Side-chain changes in a minibinder modelled against Arabidopsis At3g56030

An arginine projected from a target loop at the edge of the site, beside a largely nonpolar helical surface ringed by charged side chains. The target was the mitochondrial pentatricopeptide repeat-containing protein At3g56030 of Arabidopsis thaliana, and the binder was a helical minibinder of 106 residues. All structures and effects described here were computed by prediction, not measured.

Target sequence: STVNPNPTASPGRRTCVEFDNLIFKAGSSGDFEAVRRLLNSRVVNACFNTTATFKFLTNTDSYSSSLEDLRRILPQTDAGYTRKHSYETLIARLCKLGRIDDALVLINDMAIGEFGLSTCVFHPILNTLTKKNRIEEAWRVVELMRSHAIPVDVTSYNYFLTSHCYDGDVAEASRVLRKMEEEEEGVMSPDTRTYDALVLGACKSGRVEAAMAILRRMEEEGLSVLYATHAHVIGEMVESGYYALSVEFVMAYAGKDKRLDEENLGSLASKLIKRKRFKEAKMVLKEMSVRGLRMGDALREFHEKNVLQS

Starting binder sequence: SPEEVEYLLKWALERIQELAEELEKLSKETGDENLLEAAEELYLAEWLIYFALREVEKGDTEKALELIDKAMDILEEAAEKTGNEDLKRAAEELRKAIEQLREQLS

A model of the two together, with the target as the first chain:
């Protein structure tokens, strides 16, 4: 056998990292027959696709034909789930490179071939388009999904919601929310990312009271609270001049997660110091000290000079 | 009753959606930033009423009414800020309906 059969760190066997490095070298030199052989042999060693698998594919002119070579050899690699996963991994890589049209070519390859299409293969495409504010193109991809009877899931809608709310476009976010309600009666529920987007949108509109109501709703449903979600509210309170309220907010949520407390109180203290709200900052730093929460160097220096020495 | 709160919320949601769309359209036609700001506020009120409906589905009409109150505060502020007659009338109708419902429940 030309292949090491064990993927783990046994002496004399290739590791999954070694396979990734060999694939990178072969692909970078244009040796796609070696790439094909390495892809087939790594599976025998229980090494599968990673984010590194197709990193040799770049946007340089010297590799403009590499996709066509990959499209030629992929049907000759593996079988079943592993081959499907190689297409999915390549689609994700192409999306990272911003090559959406090429990713859609691979979608078509999968649709014509032996594989079914699923919602998850479209996620990196929708994510990339929405992050780049190519919203009309993203909706055309949704129409493509529907033309293939591929269900549009909450994750897909969250990409649109997050993009619109990041831009402060609550009108478009509302239209997306309405579409989510219409898709499948009682099947699609808002998740952590949905609430995070809505809190962000409310904050961008300067409506901290609405943001807090939405956050409270999120917590009452028992959903995990993201650091980013609390950060949206804290940032808006400080931007709007609600300094005392911001201190009350972080104190009300403190005590459940030490890491979250360190981030929330630390971030608030830093923002208050920047705004020259030293009275409020001292209150937050004193509470961090009492609770045994870690401070960054700048906060610790401020605390020692201004709180402990007083 | 929960059914009466649910009916009010669905009526309010539809009314607010219509007004938000109309204010946004009027804002684009006139260039009036106050109208755009009001439309954005109505979209946020819509989100709160959407969540109030979920509270009624869970049987918590008291929390639903809390969310309605917050949505109404937003709507009334938008009405005052813009001076828009349709918005003022809608805010008055909804507040009156909410107060009547509370009297029936008390």
């Amino acid at each position: 056998s030309t292949v090491n059969p064990n993927p783990t760190a046994s002496p004399g066997r290739r590791t999954c990292v070694e396979f990734d490095n060999l694939i990178f070298k072969a692909g970078s030199s244009g040796d796609f027959e070696a790439v094909r052989r390495l892809l087939n042999s790594r599976v025998v060693n229980a090494c599968f696709n990673t984010t590194a698998t197709f990193k040799f594919l770049t946007n340089t002119d010297s590799y403009s034909s590499s996709l066509e070579d990959l499209r030629r050899i992929l049907p000759q690699t593996d079988a079943g789930y592993t081959r499907k996963h190689s297409y999915e991994t390549l689609i994700a890589r192409l999306c990272k490179l911003g090559r959406i049209d090429d990713a859609l070519v691979l979608i078509n390859d999968m649709a014509i071939g032996e594989f079914g299409l699923s919602t998850c293969v479209f996620h990196p495409i929708l994510n990339t388009l929405t992050k780049k504010n190519r919203i009309e193109e993203a909706w055309r991809v949704v129409e493509l999904m529907r033309s293939h009877a591929i269900p549009v899931d909450v994750t897909s809608y969250n990409y649109f919601l997050t993009s619109h709310c990041y831009d402060g476009d609550v009108a478009e976010a509302s239209r997306v929310l309405r579409k989510m309600e219409e898709e499948e009666e009682g099947v699609m529920s808002p998740d952590t990312r949905t609430y995070d987007a809505l809190v962000l949108g409310a904050c961008k509109s300067g409506r901290v009271e609405a943001a807090m109501a939405i956050l409270r709703r999120m917590e009452e449903e028992g959903l995990s609270v993201l650091y980013a979600t609390h950060a949206h509210v804290i940032g808006e309170m400080v931007e709007s001049g609600y300094y005392a309220l911001s201190v009350e907010f972080v104190m009300a949520y403190a005590g459940k997660d030490k890491r979250l407390d360190e981030e929330n109180l630390g971030s608030l203290a830093s923002k208050l110091i920047k705004r020259k709200r030293f009275k409020e900052a001292k209150m937050v730093l004193k509470e961090m000290s009492v609770r045994g929460l870690r401070m960054g160097d700048a906060l610790r220096e401020f605390h020692e000079k201004n709180v402990l020495q007083s | 009753s929960p059914e009466e709160v649910e009916y009010l919320l669905k009526w309010a949601l539809e009314r607010i959606q219509e007004l938000a769309e109309e204010l946004e359209k009027l804002s684009k036609e006139t260039g009036d930033e106050n109208l755009l700001e009001a439309a954005e506020e109505l979209y946020l009120a819509e989100w709160l009423i959407y969540f109030a409906l979920r509270e009624v589905e869970k049987g918590d009409t008291e929390k639903a009414l809390e969310l309605i109150d917050k949505a109404m505060d937003i709507l009334e502020e938008a009405a005052e800020k813009t001076g828009n007659e349709d918005l003022k009338r809608a805010a008055e109708e909804l507040r009156k309906a909410i107060e009547q419902l509370r009297e029936q429940l008390s």

Binder helix 2 lay across the site, flanked by helices 1 and 3. Each variant was made from and compared with the best design up to that point, termed the parent sequence.

Variant 1 changed binder Arg54 to Ile in helix 2, where the arginine had formed a salt bridge with target Glu181 and rested against Pro190. The predicted effect was negative, and the parent sequence was kept. Isoleucine still met target Pro190 and reached Arg217, but could not pair with Glu181. That missing charge pair probably contributed, although salt bridges elsewhere also lapsed.

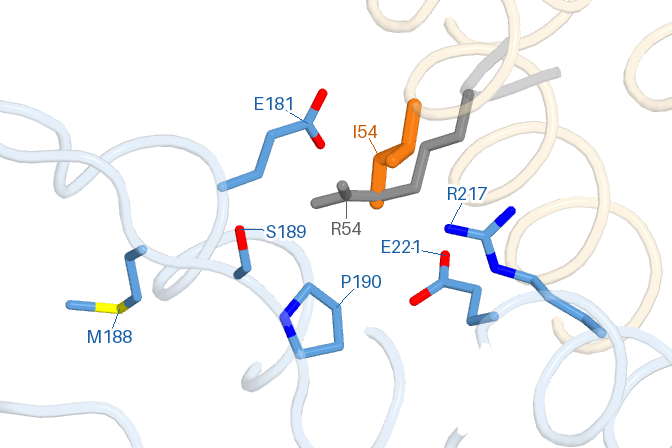
Binder Arg54 (gray) to Ile (orange), with target residues in blue, including Glu181, Pro190 and Arg217. The close-ups each come from a single predicted structure, whose polar contacts are dashed; only those that persist from model to model count as bonds in the text.

Variant 2 changed binder Glu41 to Asp in helix 2. The glutamate had lain against the target's loop arginine, Arg207, and formed a salt bridge with it. A large predicted gain followed, and this variant became the parent sequence. Asp41 kept the salt bridge without the packing, while binder Leu44 reached target Ala210 and binder Arg54 hydrogen-bonded to the backbone of target Met188. Holding the same charge on a shorter side chain may have let the helix settle more favorably.

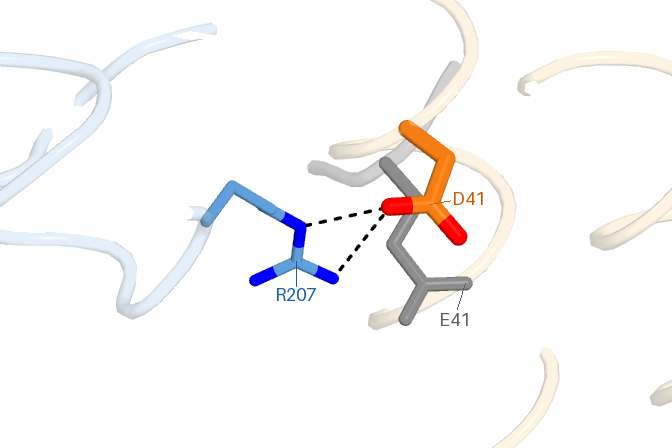
Binder Glu41 to Asp, with target Arg207.

Variant 3 combined binder Tyr50 to Trp, Glu55 to Lys and Glu57 to Lys, all in helix 2. Tyr50 had touched target Leu177, Glu181 and Pro190, Glu55 had paired with target Arg217 while lying near Glu221, and Glu57 had lacked a steady partner. The predicted effect was neutral, and the changes were set aside. Trp50 added target Met180 and a hydrogen bond to Glu181, while Lys55 and Lys57 paired with target Glu221 and Glu181, respectively. These additions may have been offset by lost contacts, including the Arg217 salt bridge.

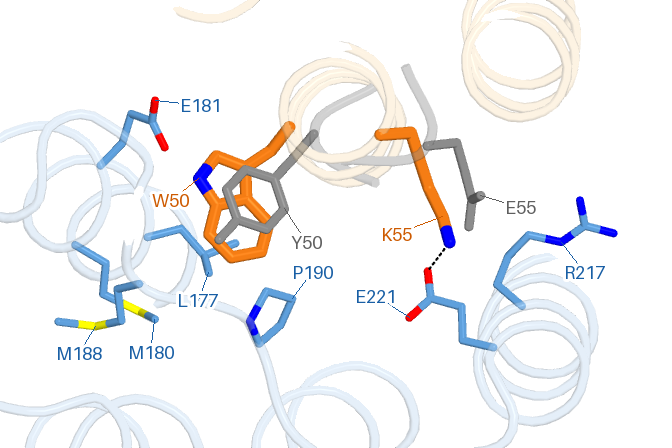
Binder Tyr50 to Trp and Glu55 to Lys, with target Leu177, Met180, Glu181, Pro190, Arg217 and Glu221.

Variant 4 altered each binder helix, with Gln17 to Glu, Lys58 to His and Ile74 to Met. Gln17 had leaned on target Arg178, Lys58 had paired with target Glu221 near Arg217, and Ile74 had grazed target Ala210. Neither gain nor loss was predicted, so the parent sequence stood. Glu17 formed a salt bridge with target Arg178 and Met74 settled against Ala210, but His58 had no steady contact and binder Glu21 lost its salt bridges. The variant seemed to trade some interactions for others.

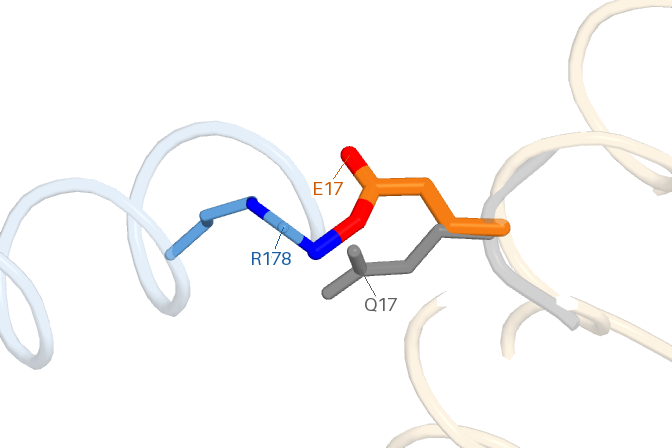
Binder Gln17 to Glu, with target Arg178.

Variant 5 changed binder Glu14 to Arg and Glu18 to Lys, at helix 1 positions without steady target contacts. The prediction was essentially unchanged, and neither change was kept. The new side chains did not engage the target either, which probably explained why charge reversal was tolerated.

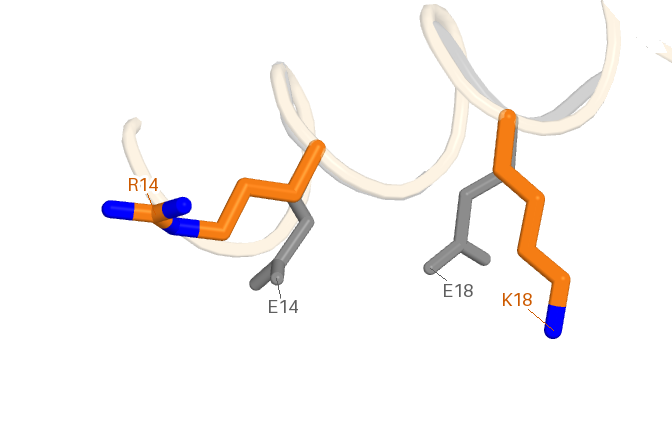
Binder Glu14 to Arg and Glu18 to Lys, with no target residue near enough to draw.

Variant 6 joined binder Glu55 to Lys and Glu57 to Lys with Asp73 to Lys in helix 3. Of the old residues, only Glu55 had engaged the target consistently, chiefly at Arg217. The predicted effect was negligible, and the parent sequence remained. Lys55 formed salt bridges with target Glu220 and Glu221 but sat against the positive Arg217, so attraction and repulsion may have balanced. Lys57 and Lys73 found no lasting partner.

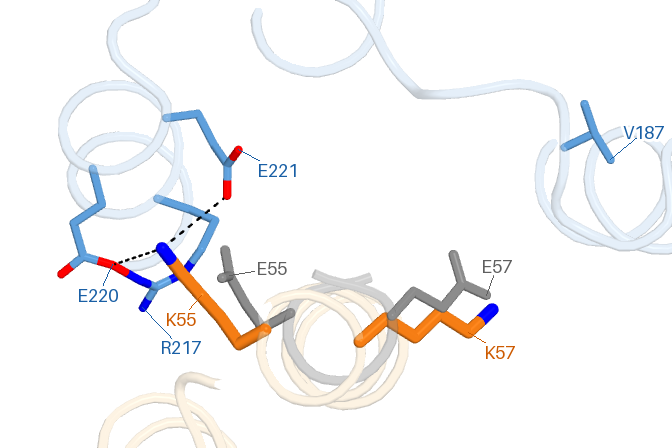
Binder Glu55 to Lys and Glu57 to Lys, with target Val187, Arg217, Glu220 and Glu221.

Variant 7 changed only binder Tyr50 to Trp, replacing the ring that had rested on target Leu177, Glu181 and Pro190. The predicted effect was slightly positive, and Trp50 entered the parent sequence. Tryptophan kept those neighbors, extended to target Met180 and Thr194, and hydrogen-bonded to Glu181. Its larger ring probably covered this surface more fully while still offering a hydrogen-bond donor.

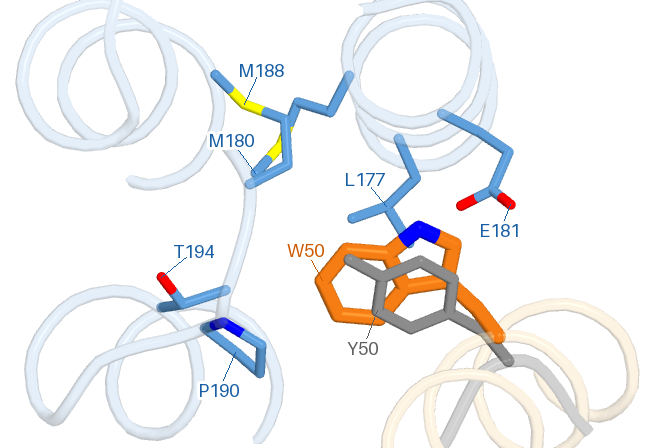
Binder Tyr50 to Trp, with target Leu177, Met180, Glu181, Pro190 and Thr194.

Variant 8 changed only binder Glu55 to Lys. The glutamate had paired with target Arg217, close to the like-charged Glu221. The result was a predicted loss, and Glu55 was retained. Lys55 touched target Glu221 without forming a salt bridge, and binder Lys58 lost its own bridge to that residue. Giving up the Arg217 pairing apparently went uncompensated here, whereas in variants 3 and 6, which included other changes, Lys55 had formed replacement salt bridges.

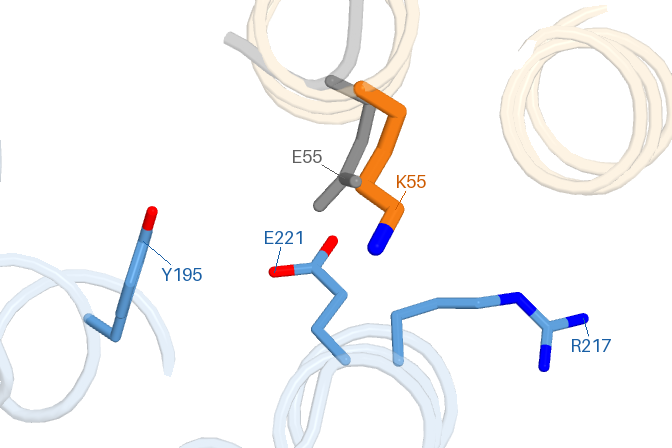
Binder Glu55 to Lys, with target Tyr195, Arg217 and Glu221.

Variant 9 changed binder Glu18 to Lys and Glu57 to Lys, neither glutamate having held a steady target contact. The prediction stayed about level, and the variant was not carried forward. Lys18 remained free, while Lys57 formed a salt bridge with target Glu181. That pairing may have added little because exposed charges are already well solvated by water.

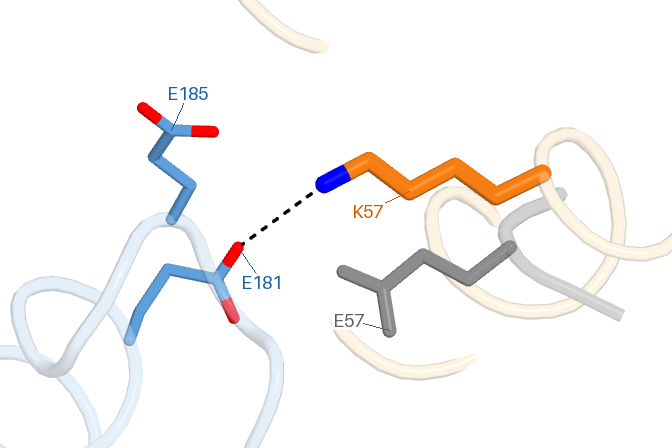
Binder Glu57 to Lys, with target Glu181 and Glu185.

Variant 10 changed binder Glu21 to Gln, Glu37 to His and Lys63 to Gln, in helices 1, 2 and 3, respectively. Glu21 had formed salt bridges with target Arg175 and Arg178, Glu37 had made a backbone hydrogen bond with target Arg207, and Lys63 had sat near target Arg217. Together the changes gave a predicted loss and were discarded. Gln63 hydrogen-bonded to target Glu220, but Gln21 only brushed Arg175, and His37 scarcely reached Arg207. Poorer pairing with the target's arginines was a plausible cause, though no single change could be blamed.

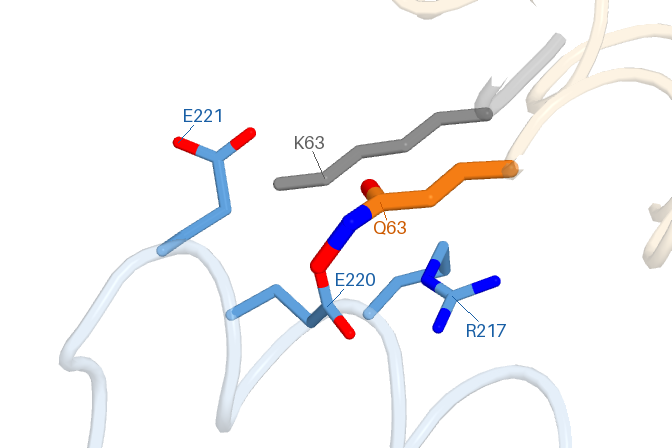
Binder Lys63 to Gln, with target Arg217, Glu220 and Glu221.

Variant 11 changed binder Glu80 to Lys, at a helix 3 position with no regular target partner. No appreciable effect was predicted, and the parent sequence was kept. Lys80 likewise made no steady contact, consistent with a position outside the interface.

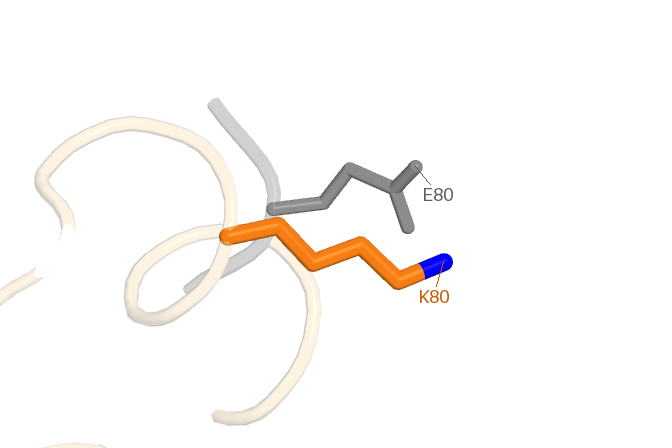
Binder Glu80 to Lys, with no target residue near enough to draw.

Variant 12 combined binder Glu57 to Lys and Glu80 to Lys, replacing glutamates that had not steadily touched the target. A slight predicted gain made this the parent sequence. Lys57 skimmed target Glu185 and Gly186, Lys80 stayed free, and binder Arg54 regained a hydrogen bond to the backbone of target Met188 that had lapsed in variant 7. These contacts did not clearly explain the gain. Lys80 alone had been neutral, as had the earlier combinations containing Lys57, so the credit belonged only to the pair.

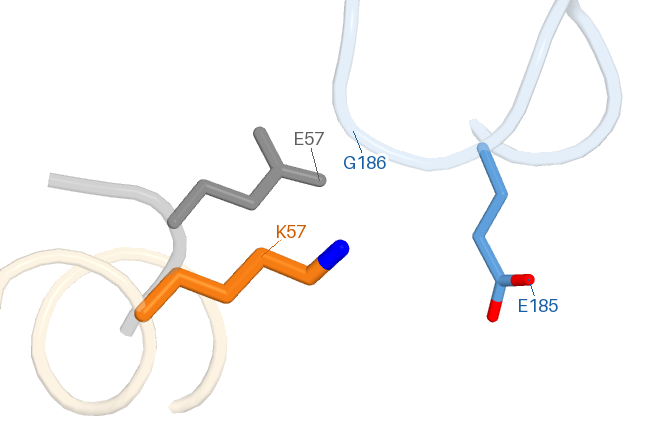
Binder Glu57 to Lys, with target Glu185 and Gly186.

Variant 13 changed binder Trp47 to Gly in the middle of helix 2. The tryptophan had nestled among target Val170, Ala173, Leu177, Leu198 and Gly201 and hydrogen-bonded to Ser174. The predicted loss was large, and Trp47 was retained. The binder could no longer be placed on the target with confidence, so no new contacts could be assigned. Removing the ring probably emptied the nonpolar center of the interface, and glycine may also have destabilized the helix.

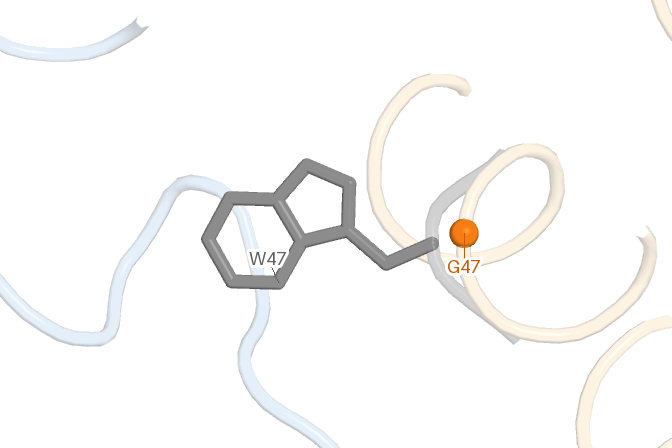
Binder Trp47 to Gly, with the old binder laid onto the new pose and no target residue near enough to draw.

Variant 14 changed binder Glu46 to Trp in helix 2, where the glutamate had formed a salt bridge with target Arg178. The predicted effect was about neutral, and the change was not adopted. Trp46 lay against target Leu177 and Arg178, while binder Glu21 and Tyr43 lost polar contacts with target Arg175. The added packing may have roughly repaid the lost polar interactions.

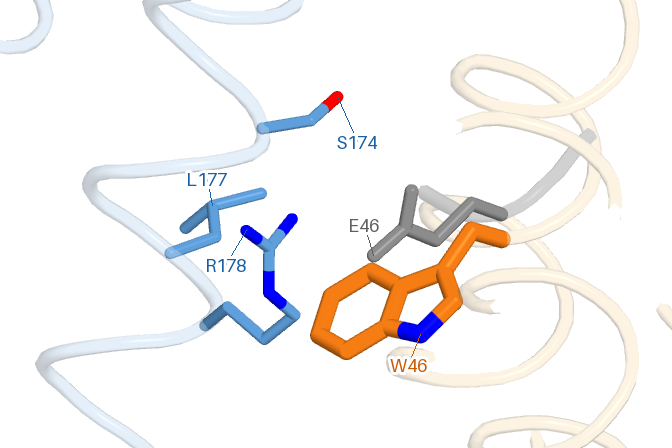
Binder Glu46 to Trp, with target Ser174, Leu177 and Arg178.

The best design overall was variant 12, carrying Glu41 to Asp, Tyr50 to Trp, Glu57 to Lys and Glu80 to Lys. It showed a large predicted gain over the starting binder, and its interface was modelled with confidence.

Final binder sequence: SPEEVEYLLKWALERIQELAEELEKLSKETGDENLLEAAEDLYLAEWLIWFALREVKKGDTEKALELIDKAMDILEEAAKKTGNEDLKRAAEELRKAIEQLREQLS

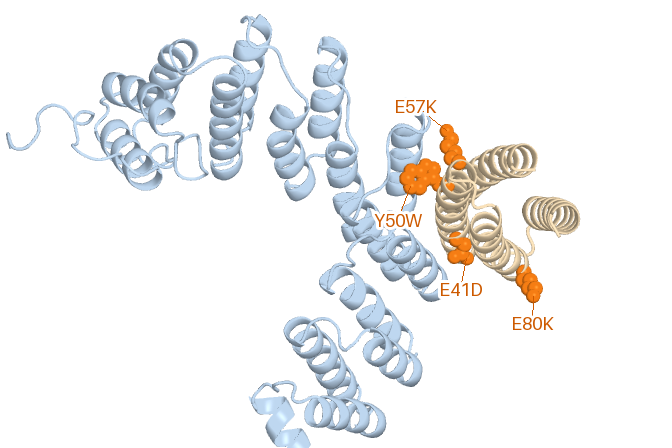
The final complex, with the target in pale blue, the binder in pale orange and side chains that differ from the start as orange spheres.

Overall, the predictions favored a binder with large nonpolar side chains along the center of helix 2, notably Trp47 against the target surface around Leu177 and Leu198, and tryptophan slightly ahead of tyrosine at position 50. Binder Tyr43, Leu44 and Phe51 completed this core but were never varied. Around it, the predictions favored matched charges: a short acid at binder position 41 for target Arg207, arginine at 54 for target Glu181, and glutamate at 55 for target Arg217. An acid at 21, facing target Arg175 and Arg178, was supported less directly. Binder positions 14, 18, 57, 73 and 80 tolerated charge reversal, and 46 tolerated tryptophan. The predictions argued most strongly against stripping away the ring at 47, and also against giving up salt bridges at the rim without compensating contacts.